# Side-chain swaps in a minibinder against a DUF1905 domain

The site on this bacterial DUF1905 domain-containing protein posed a mixed chemical problem. Aromatic rings, which favor burial, lay among charged side chains, which need water or a polar partner. A binder had to accommodate both across a surface built largely from strands and loops.

Target sequence: MRYNLRGKVWIYPGEAAWRFVNVSKQAARDIKENFGDSRRGFGSIPVTVKVGKTIWNTSIFPDSRSGTYLLPLKKEVRVEEGILAGKQLRYALTIRT

Starting 93-residue minibinder: SKKEEDKILKLFEDFEDEFEGYLPAPLFMSPEEAQRKLKNPLLEDKIEFLRAIRKVYKKSPNKEAVELLIRRLGYKNYEEMLEDLKKLEEEAQ

This is the structural model for those sequences.
């Protein structure tokens, strides 16, 4: 199942300054309904992500505050694709089962 | 604390590949929630996560940051985590 998504990039405050996007509420409900039983040890769901020409594997993590999932944005990919906090990001998720 | 969270987040940044499937999820939930979920994951996923922590412990110059993560997961120290990992690996045979 592939999801074509948009989200605003935000920074988790701190020295490490992790960047995330939240999966849309609609997509998050669909993912929980269809893949909720495939979760890993902290409820994460393995995904393949595409941004621009870059494809990488990671996981999305449940975010109780928003009721959606967090997608962490790997530093290597942020540098390659010019991903900036505060900007909209278009990306594709494919759930890895 | 926020200072402890920052140390663990830096650890995850430095070892991003080793922690791919488990990027800083324990810090976005309470210690009680993290410990409860660690008790209930699929056995293979828990083994895989604990193996990742062991690998990072051996590589990291900052053993203190790894011990902070280990304690947040409910272990007293690295040695207790290793004992649990051994038991889980035997159970999975």
């Amino acid at each position: 199942m592939r999801y074509n998504l948009r989200g605003k990039v935000w920074i988790y405050p701190g020295e490490a300054a992790w960047r995330f996007v939240n999966v849309s509420k609609q997509a998050a409900r669909d993912i929980k309904e269809n893949f909720g039983d495939s979760r890993r040890g902290f409820g994460s769901i393995p995904v393949t992500v595409k941004v621009g020409k870059t494809i990488w594997n990671t996981s999305i993590f449940p975010d109780s505050r928003s009721g959606t999932y967090l997608l962490p944005l790997k530093k290597e990919v942020r540098v390659e694709e010019g991903i900036l906090a505060g900007k909209q990001l278009r990306y594709a998720l494919t759930i890895r089962t | 604390s926020k200072k402890e969270e920052d140390k663990i987040l830096k650890l995850f940044e430095d070892f991003e590949d080793e922690f791919e499937g488990y990027l800083p999820a324990p810090l976005f939930m309470s210690p009680e929630e993290a410990q409860r979920k660690l008790k209930n994951p699929l056995l293979e996923d828990k083994i895989e996560f604990l193996r990742a922590i062991r690998k990072v412990y051996k590589k990291s110059p900052n053993k203190e940051a790894v011990e902070l993560l280990i304690r947040r997961l409910g272990y007293k120290n690295y040695e207790e985590m290793l004992e649990d990992l051994k038991k889980l690996e035997e159970e999975a045979q």

All structures and binding outcomes described here were computed, and none came from an experiment. Each candidate was made from the current lead and compared with it. The first lead was the starting design, which the model could not place reliably on the target.

## Candidate 1: F12L

Binder F12, in helix 1, had no dependable contacts before its swap to leucine. Predicted binding was essentially unchanged. L12 only grazed target W18, and the swap was not kept.

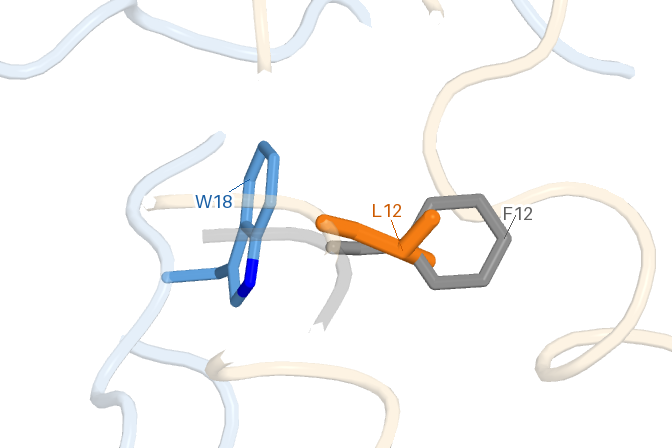
F12L near target W18, with the old side chain gray, the new one orange and target residues blue. Here and below, any dashes link polar atoms that lie close in one sampled model; the text counts only contacts that most of the models share.

## Candidate 2: E48D

This swap shortened binder E48, a helix 3 acid with no established partner. The candidate performed about as well as the lead in silico. Its placement remained uncertain, and it was set aside.

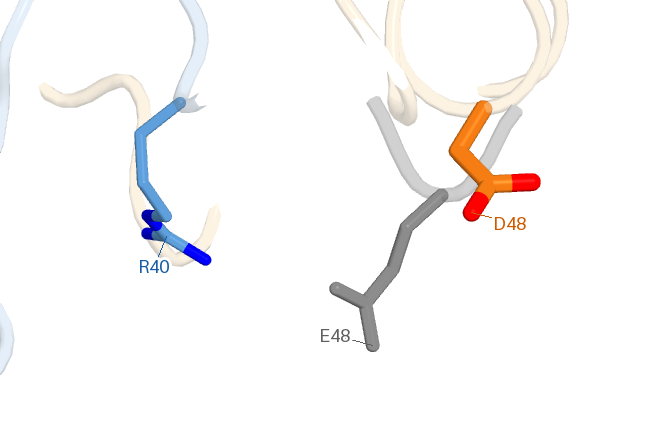
E48D with target R40.

## Candidate 3: K2A and F12H

Binder K2 and F12, both in helix 1 and without reliable contacts, became alanine and histidine. Predicted affinity decreased. No trustworthy binding mode emerged to implicate either swap.

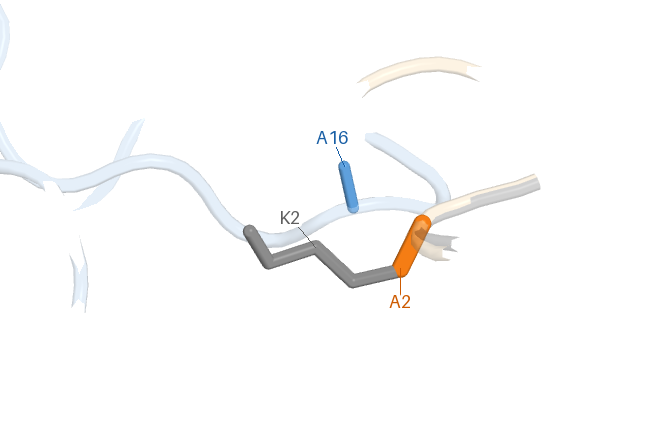
K2A near target A16, with the old binder overlaid on the new pose.

## Candidate 4: L23H and F49M

Histidine replaced loop residue L23 and methionine replaced helix 3 residue F49, neither with a defined target partner. The modelled interaction got weaker. With the binder still poorly placed, contacts offered no explanation.

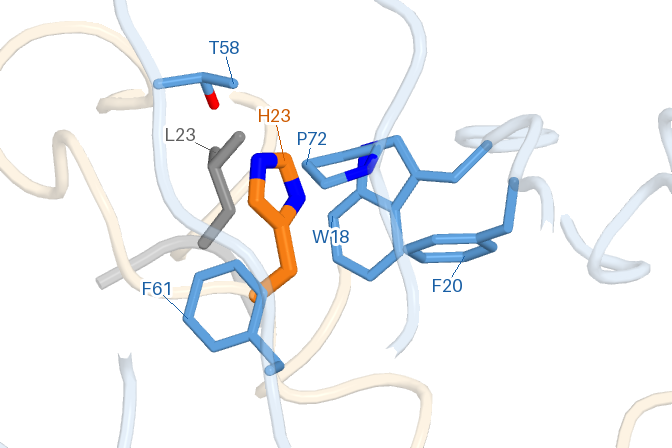
L23H with target W18, F20, T58, F61 and P72.

## Candidate 5: L9I

Binder L9, in helix 1, had no assignable contacts when it became isoleucine. The candidate underperformed in silico. Isoleucine branches closer to the backbone and suits helices less well, a possible cause that the uncertain structure could not confirm.

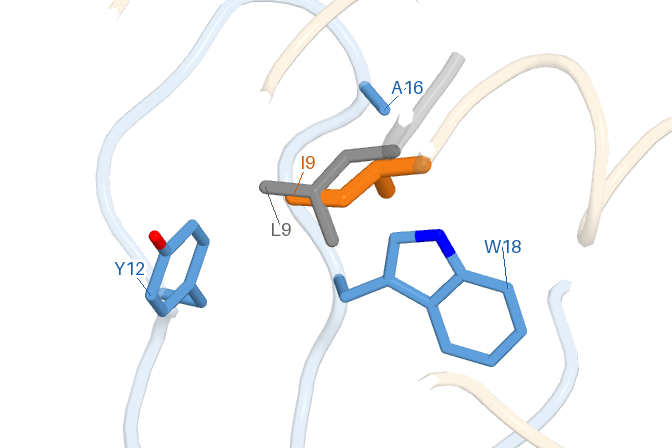
L9I with target Y12, A16 and W18.

## Candidate 6: F28I and L73N

Binder F28, in a loop, and L73, in helix 4, lacked reliable contacts and became isoleucine and asparagine. Predicted binding was weaker. Both swaps reduced nonpolar surface, but the unresolved complex left their roles unclear.

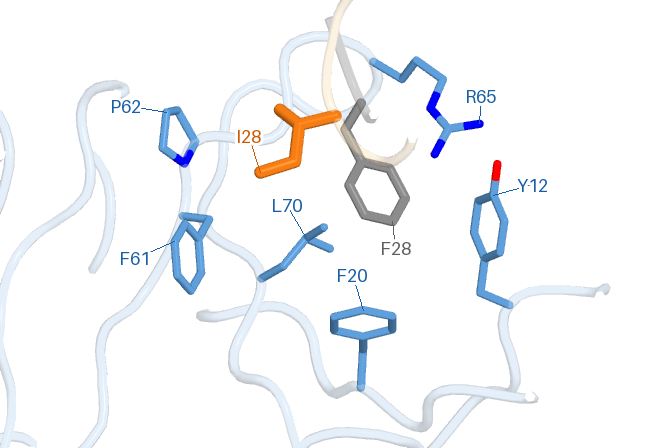
F28I with target Y12, F20, F61 and L70.

## Candidate 7: K2A and L23K

Binder K2 again became alanine, while L23 became lysine; neither had a known partner. This candidate was predicted to bind more weakly. The net charge was unchanged, and no credible interface showed whether moving a charge into the loop was responsible.

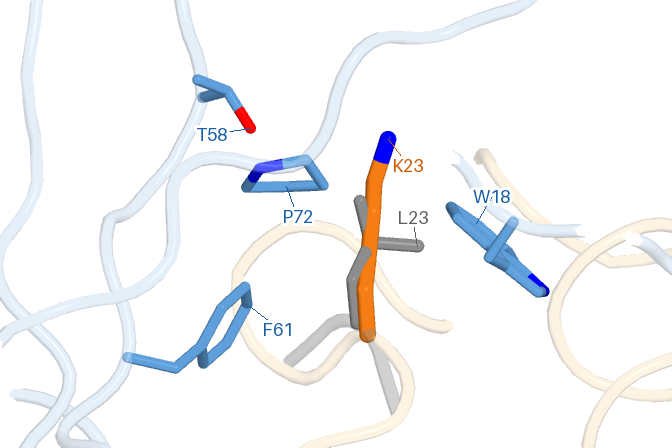
L23K with target W18, T58, F61 and P72.

## Candidate 8: E16N and L73D

Loop residue E16 lost its charge and L73 gained one, at binder positions without established contacts. Predicted affinity fell. The binder's placement stayed ambiguous, as did the cause.

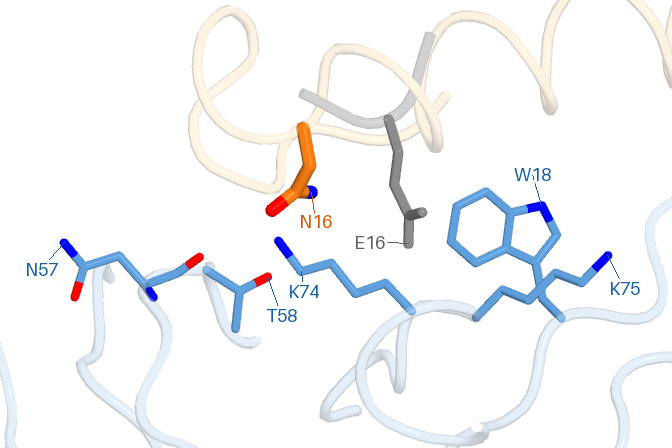
E16N with target W18, N57, K74 and K75.

## Candidate 9: Y22T and F49L

Binder Y22, in a loop, and F49 had no dependable partners, and both gave up their aromatic rings. The pair underperformed in silico. Lost packing surface was a plausible reason, although no reliable complex supported it.

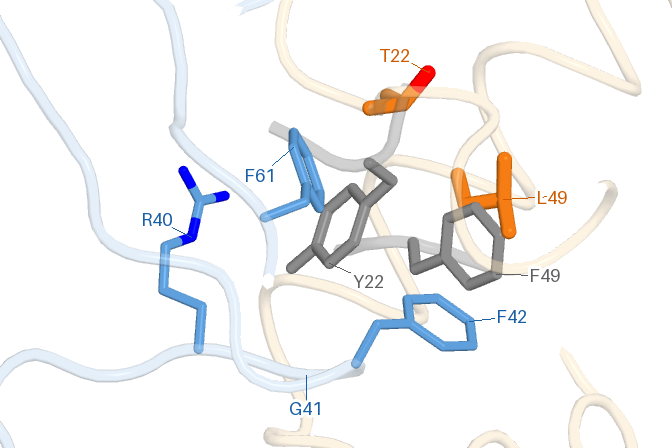
Y22T and F49L with target R40, G41, F42 and F61.

## Candidate 10: E16K and E20R

These swaps reversed the charges of two binder loop glutamates whose contacts were undefined. The modelled interaction weakened. Repulsion from the target's basic residues may have contributed, but the binding mode remained unsettled.

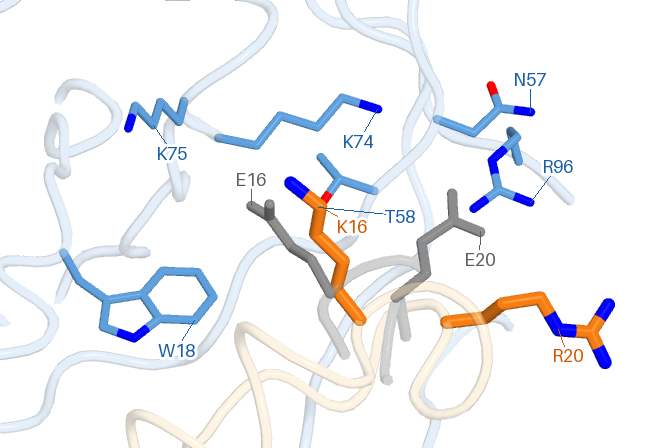
E16K and E20R with target W18, K74, K75 and R96.

## Candidate 11: E13D and E48T

Binder E13, in helix 1, was shortened and E48 was neutralized, neither having a reliable partner. Predicted affinity held roughly steady. The complex was still uncertain, and the starting design remained the current lead.

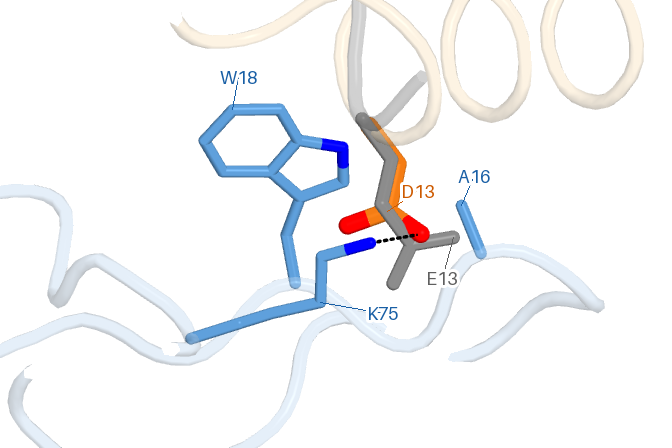
E13D with target A16, W18 and K75.

## Candidate 12: L23P and P41M

Binder loop residues L23 and P41, both without defined contacts, became proline and methionine. Predicted binding was far stronger, and this candidate became the current lead.

The binder now had a well-defined position. Its P23 rested against the strand residues S59 and F61 of the target, while its M41 lay against the target loop at G41 and F42. Proline may have held the binder loop in a suitable shape, which leucine, histidine and lysine would not enforce. Methionine offered a flexible, nonpolar surface suited to an aromatic ring. Neither swap was tested alone, so the gain belonged to the pair.

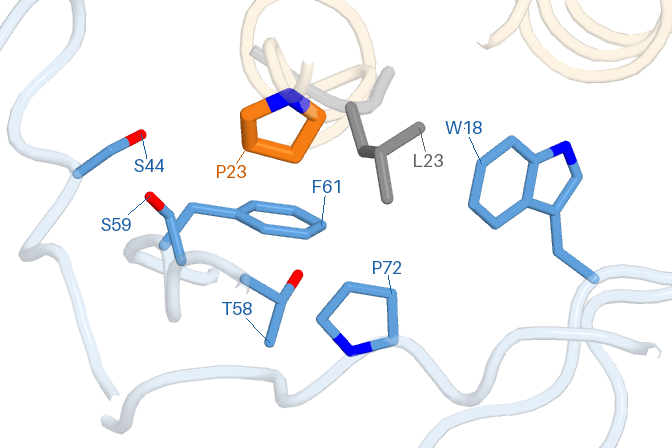
L23P with target W18, S59, F61 and P72.

## Candidate 13: K2I and K37F

Both swaps replaced binder lysines with hydrophobic residues. K2 had hydrogen-bonded to the backbone of target P13, and K37, in helix 2, had leaned on target F42. Predicted affinity decreased sharply, and the pair was discarded.

The model could no longer place the binder reliably. Isoleucine could not supply the side-chain hydrogen bond, and a rigid phenyl ring may have fitted poorly where a flexible lysine had lain. Either could have driven the loss.

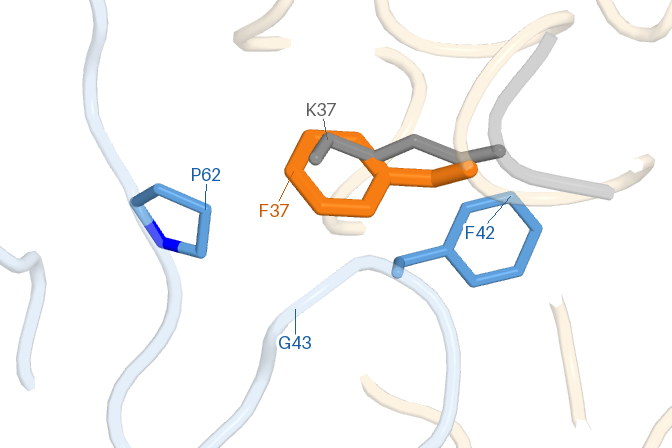
K37F with target F42, G43 and P62.

## Candidate 14: F12L

F12L was revisited in the current lead, where binder F12 made only marginal contact with target W18. The modelled interaction got stronger, and the swap was carried forward.

L12 touched W18 just as lightly, and the contacts changed elsewhere. Binder E16 settled against target W18 and K74, and binder D17 formed a salt bridge with K74. Hydrogen bonds were lost between binder E5 and target Y12, and between the backbones of binder F28 and target S64. The smaller side chain may have let helix 1 and the following loop reseat, a benefit that apparently depended on the swaps from candidate 12.

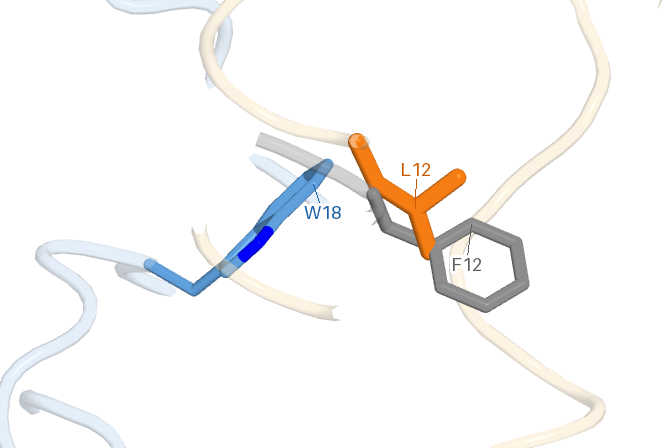
F12L with target W18.

## Candidate 15: D6Y and D17E

Binder D6, in helix 1, had sat near the like charge of target E15. Loop residue D17 had bridged to target K74 while lying close to target E76. With tyrosine and glutamate in their places, the candidate was predicted to bind much more weakly and was dropped.

Y6 lay against target G14 and E15, but E17 had no persistent partner. Binder E16 also lost target W18, and binder E48 lost its salt bridge to target R40. New contacts from binder E5 to target Y12 and binder L42 to target R39 evidently did not compensate. The spread of changes suggested a shifted binder, which either swap could have caused.

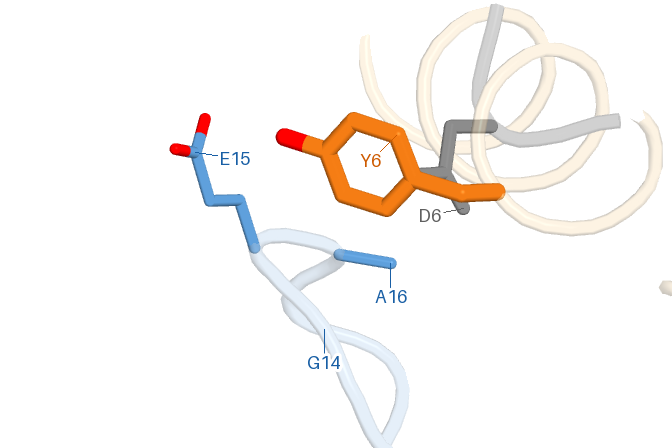
D6Y with target G14, E15 and A16.

## Candidate 16: K37R and F49M

Binder K37 and F49, which both rested on target F42, became arginine and methionine. The candidate underperformed in silico and was not retained.

Both new side chains still reached F42, but binder Y22 lost contact with target G41. A bulkier charged tip or the missing ring may have disturbed the fit around this target loop. Every candidate that replaced F49 had weaker predicted binding, though each carried a second swap.

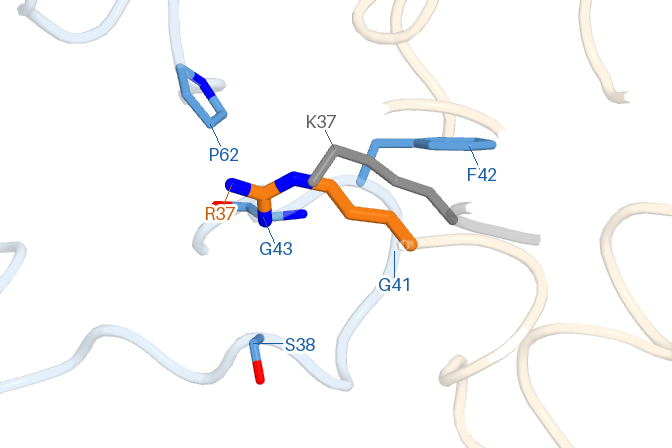
K37R with target G41, F42, G43 and P62.

## Candidate 17: E16D

Binder E16, which lay against target W18 and K74, was shortened by one methylene group. Predicted affinity decreased, so glutamate stayed.

D16 only brushed those residues. Because the charge was preserved, the loss probably reflected reach and packing surface. The earlier asparagine and lysine candidates were consistent with a need for both length and negative charge, although each included another swap.

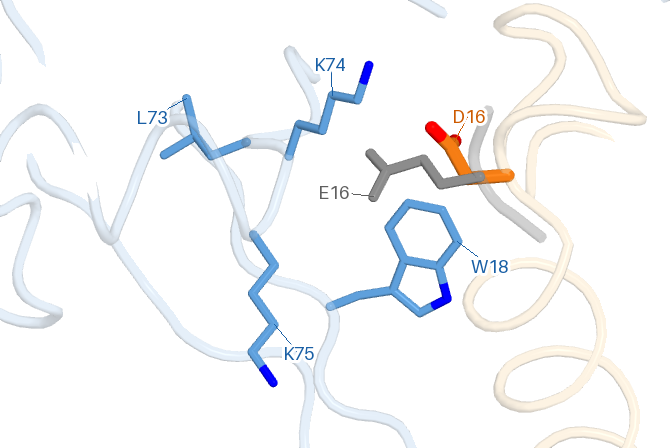
E16D with target W18, K74 and K75.

## Candidate 18: G21K and L42N

Two binder loop residues changed: G21, whose backbone hydrogen-bonded to target S59, and L42, which had no lasting target contact. The candidate was predicted to bind more tightly and became the current lead.

The K21 backbone bonded to target S44 as well as S59, although its side chain approached the like charge of target R40. Binder E20 gained backbone hydrogen bonds with S59, and binder D45 bonded to the backbone of target G41. N42 stayed off the target. Replacing glycine may have steadied the loop against the target strand, while asparagine may have removed exposed nonpolar surface. Their contributions were not separated.

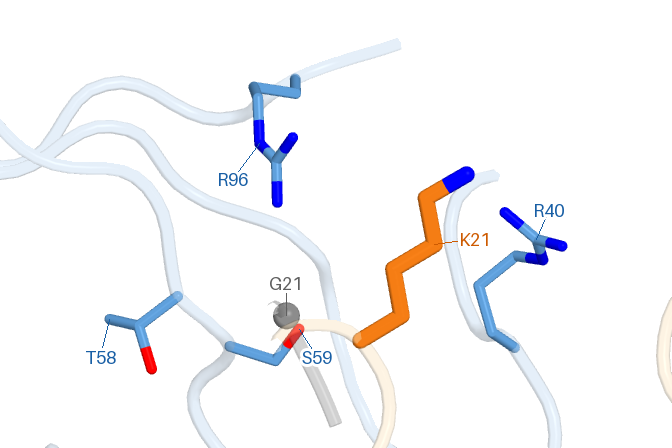
G21K with target R40, T58, S59 and R96.

## The final design

Candidate 18 was the best overall, carrying F12L, G21K, L23P, P41M and L42N. Its modelled interface was well defined, and its predicted binding was far stronger than that of the starting design.

Final sequence: SKKEEDKILKLLEDFEDEFEKYPPAPLFMSPEEAQRKLKNMNLEDKIEFLRAIRKVYKKSPNKEAVELLIRRLGYKNYEEMLEDLKKLEEEAQ

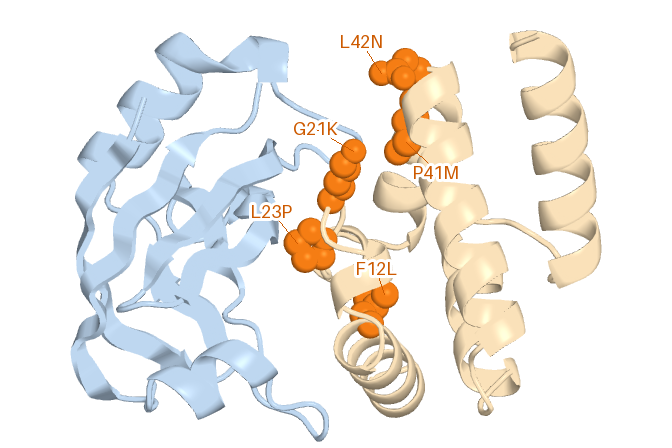
The final complex, with the target pale blue, the binder pale orange and side chains that differ from the start as orange spheres.

## What the predictions favored

The predictions favored nonpolar cover for the target's aromatic rings. Binder P23, P24, A25 and F28 gathered around target F61, while binder L9, E13, E16 and P24 covered target W18. Target F42 was enclosed by binder Y22, P26, M29, K37, M41 and F49. Leucine was preferred to phenylalanine at binder position 12 once P23 and M41 were present.

At the polar margins, the modelled interface paired binder acids with target bases: D17 with K74, E20 with R96, and D45 and E48 with R40. Binder positions 20 and 21 supplied backbone hydrogen bonds to target S59, and position 16 favored the reach of glutamate.

The predictions argued against shortening binder E16. More tentatively, because the evidence came from paired swaps, they disfavored lengthening D17, enlarging K37, removing the F49 ring or making positions 16 and 20 basic.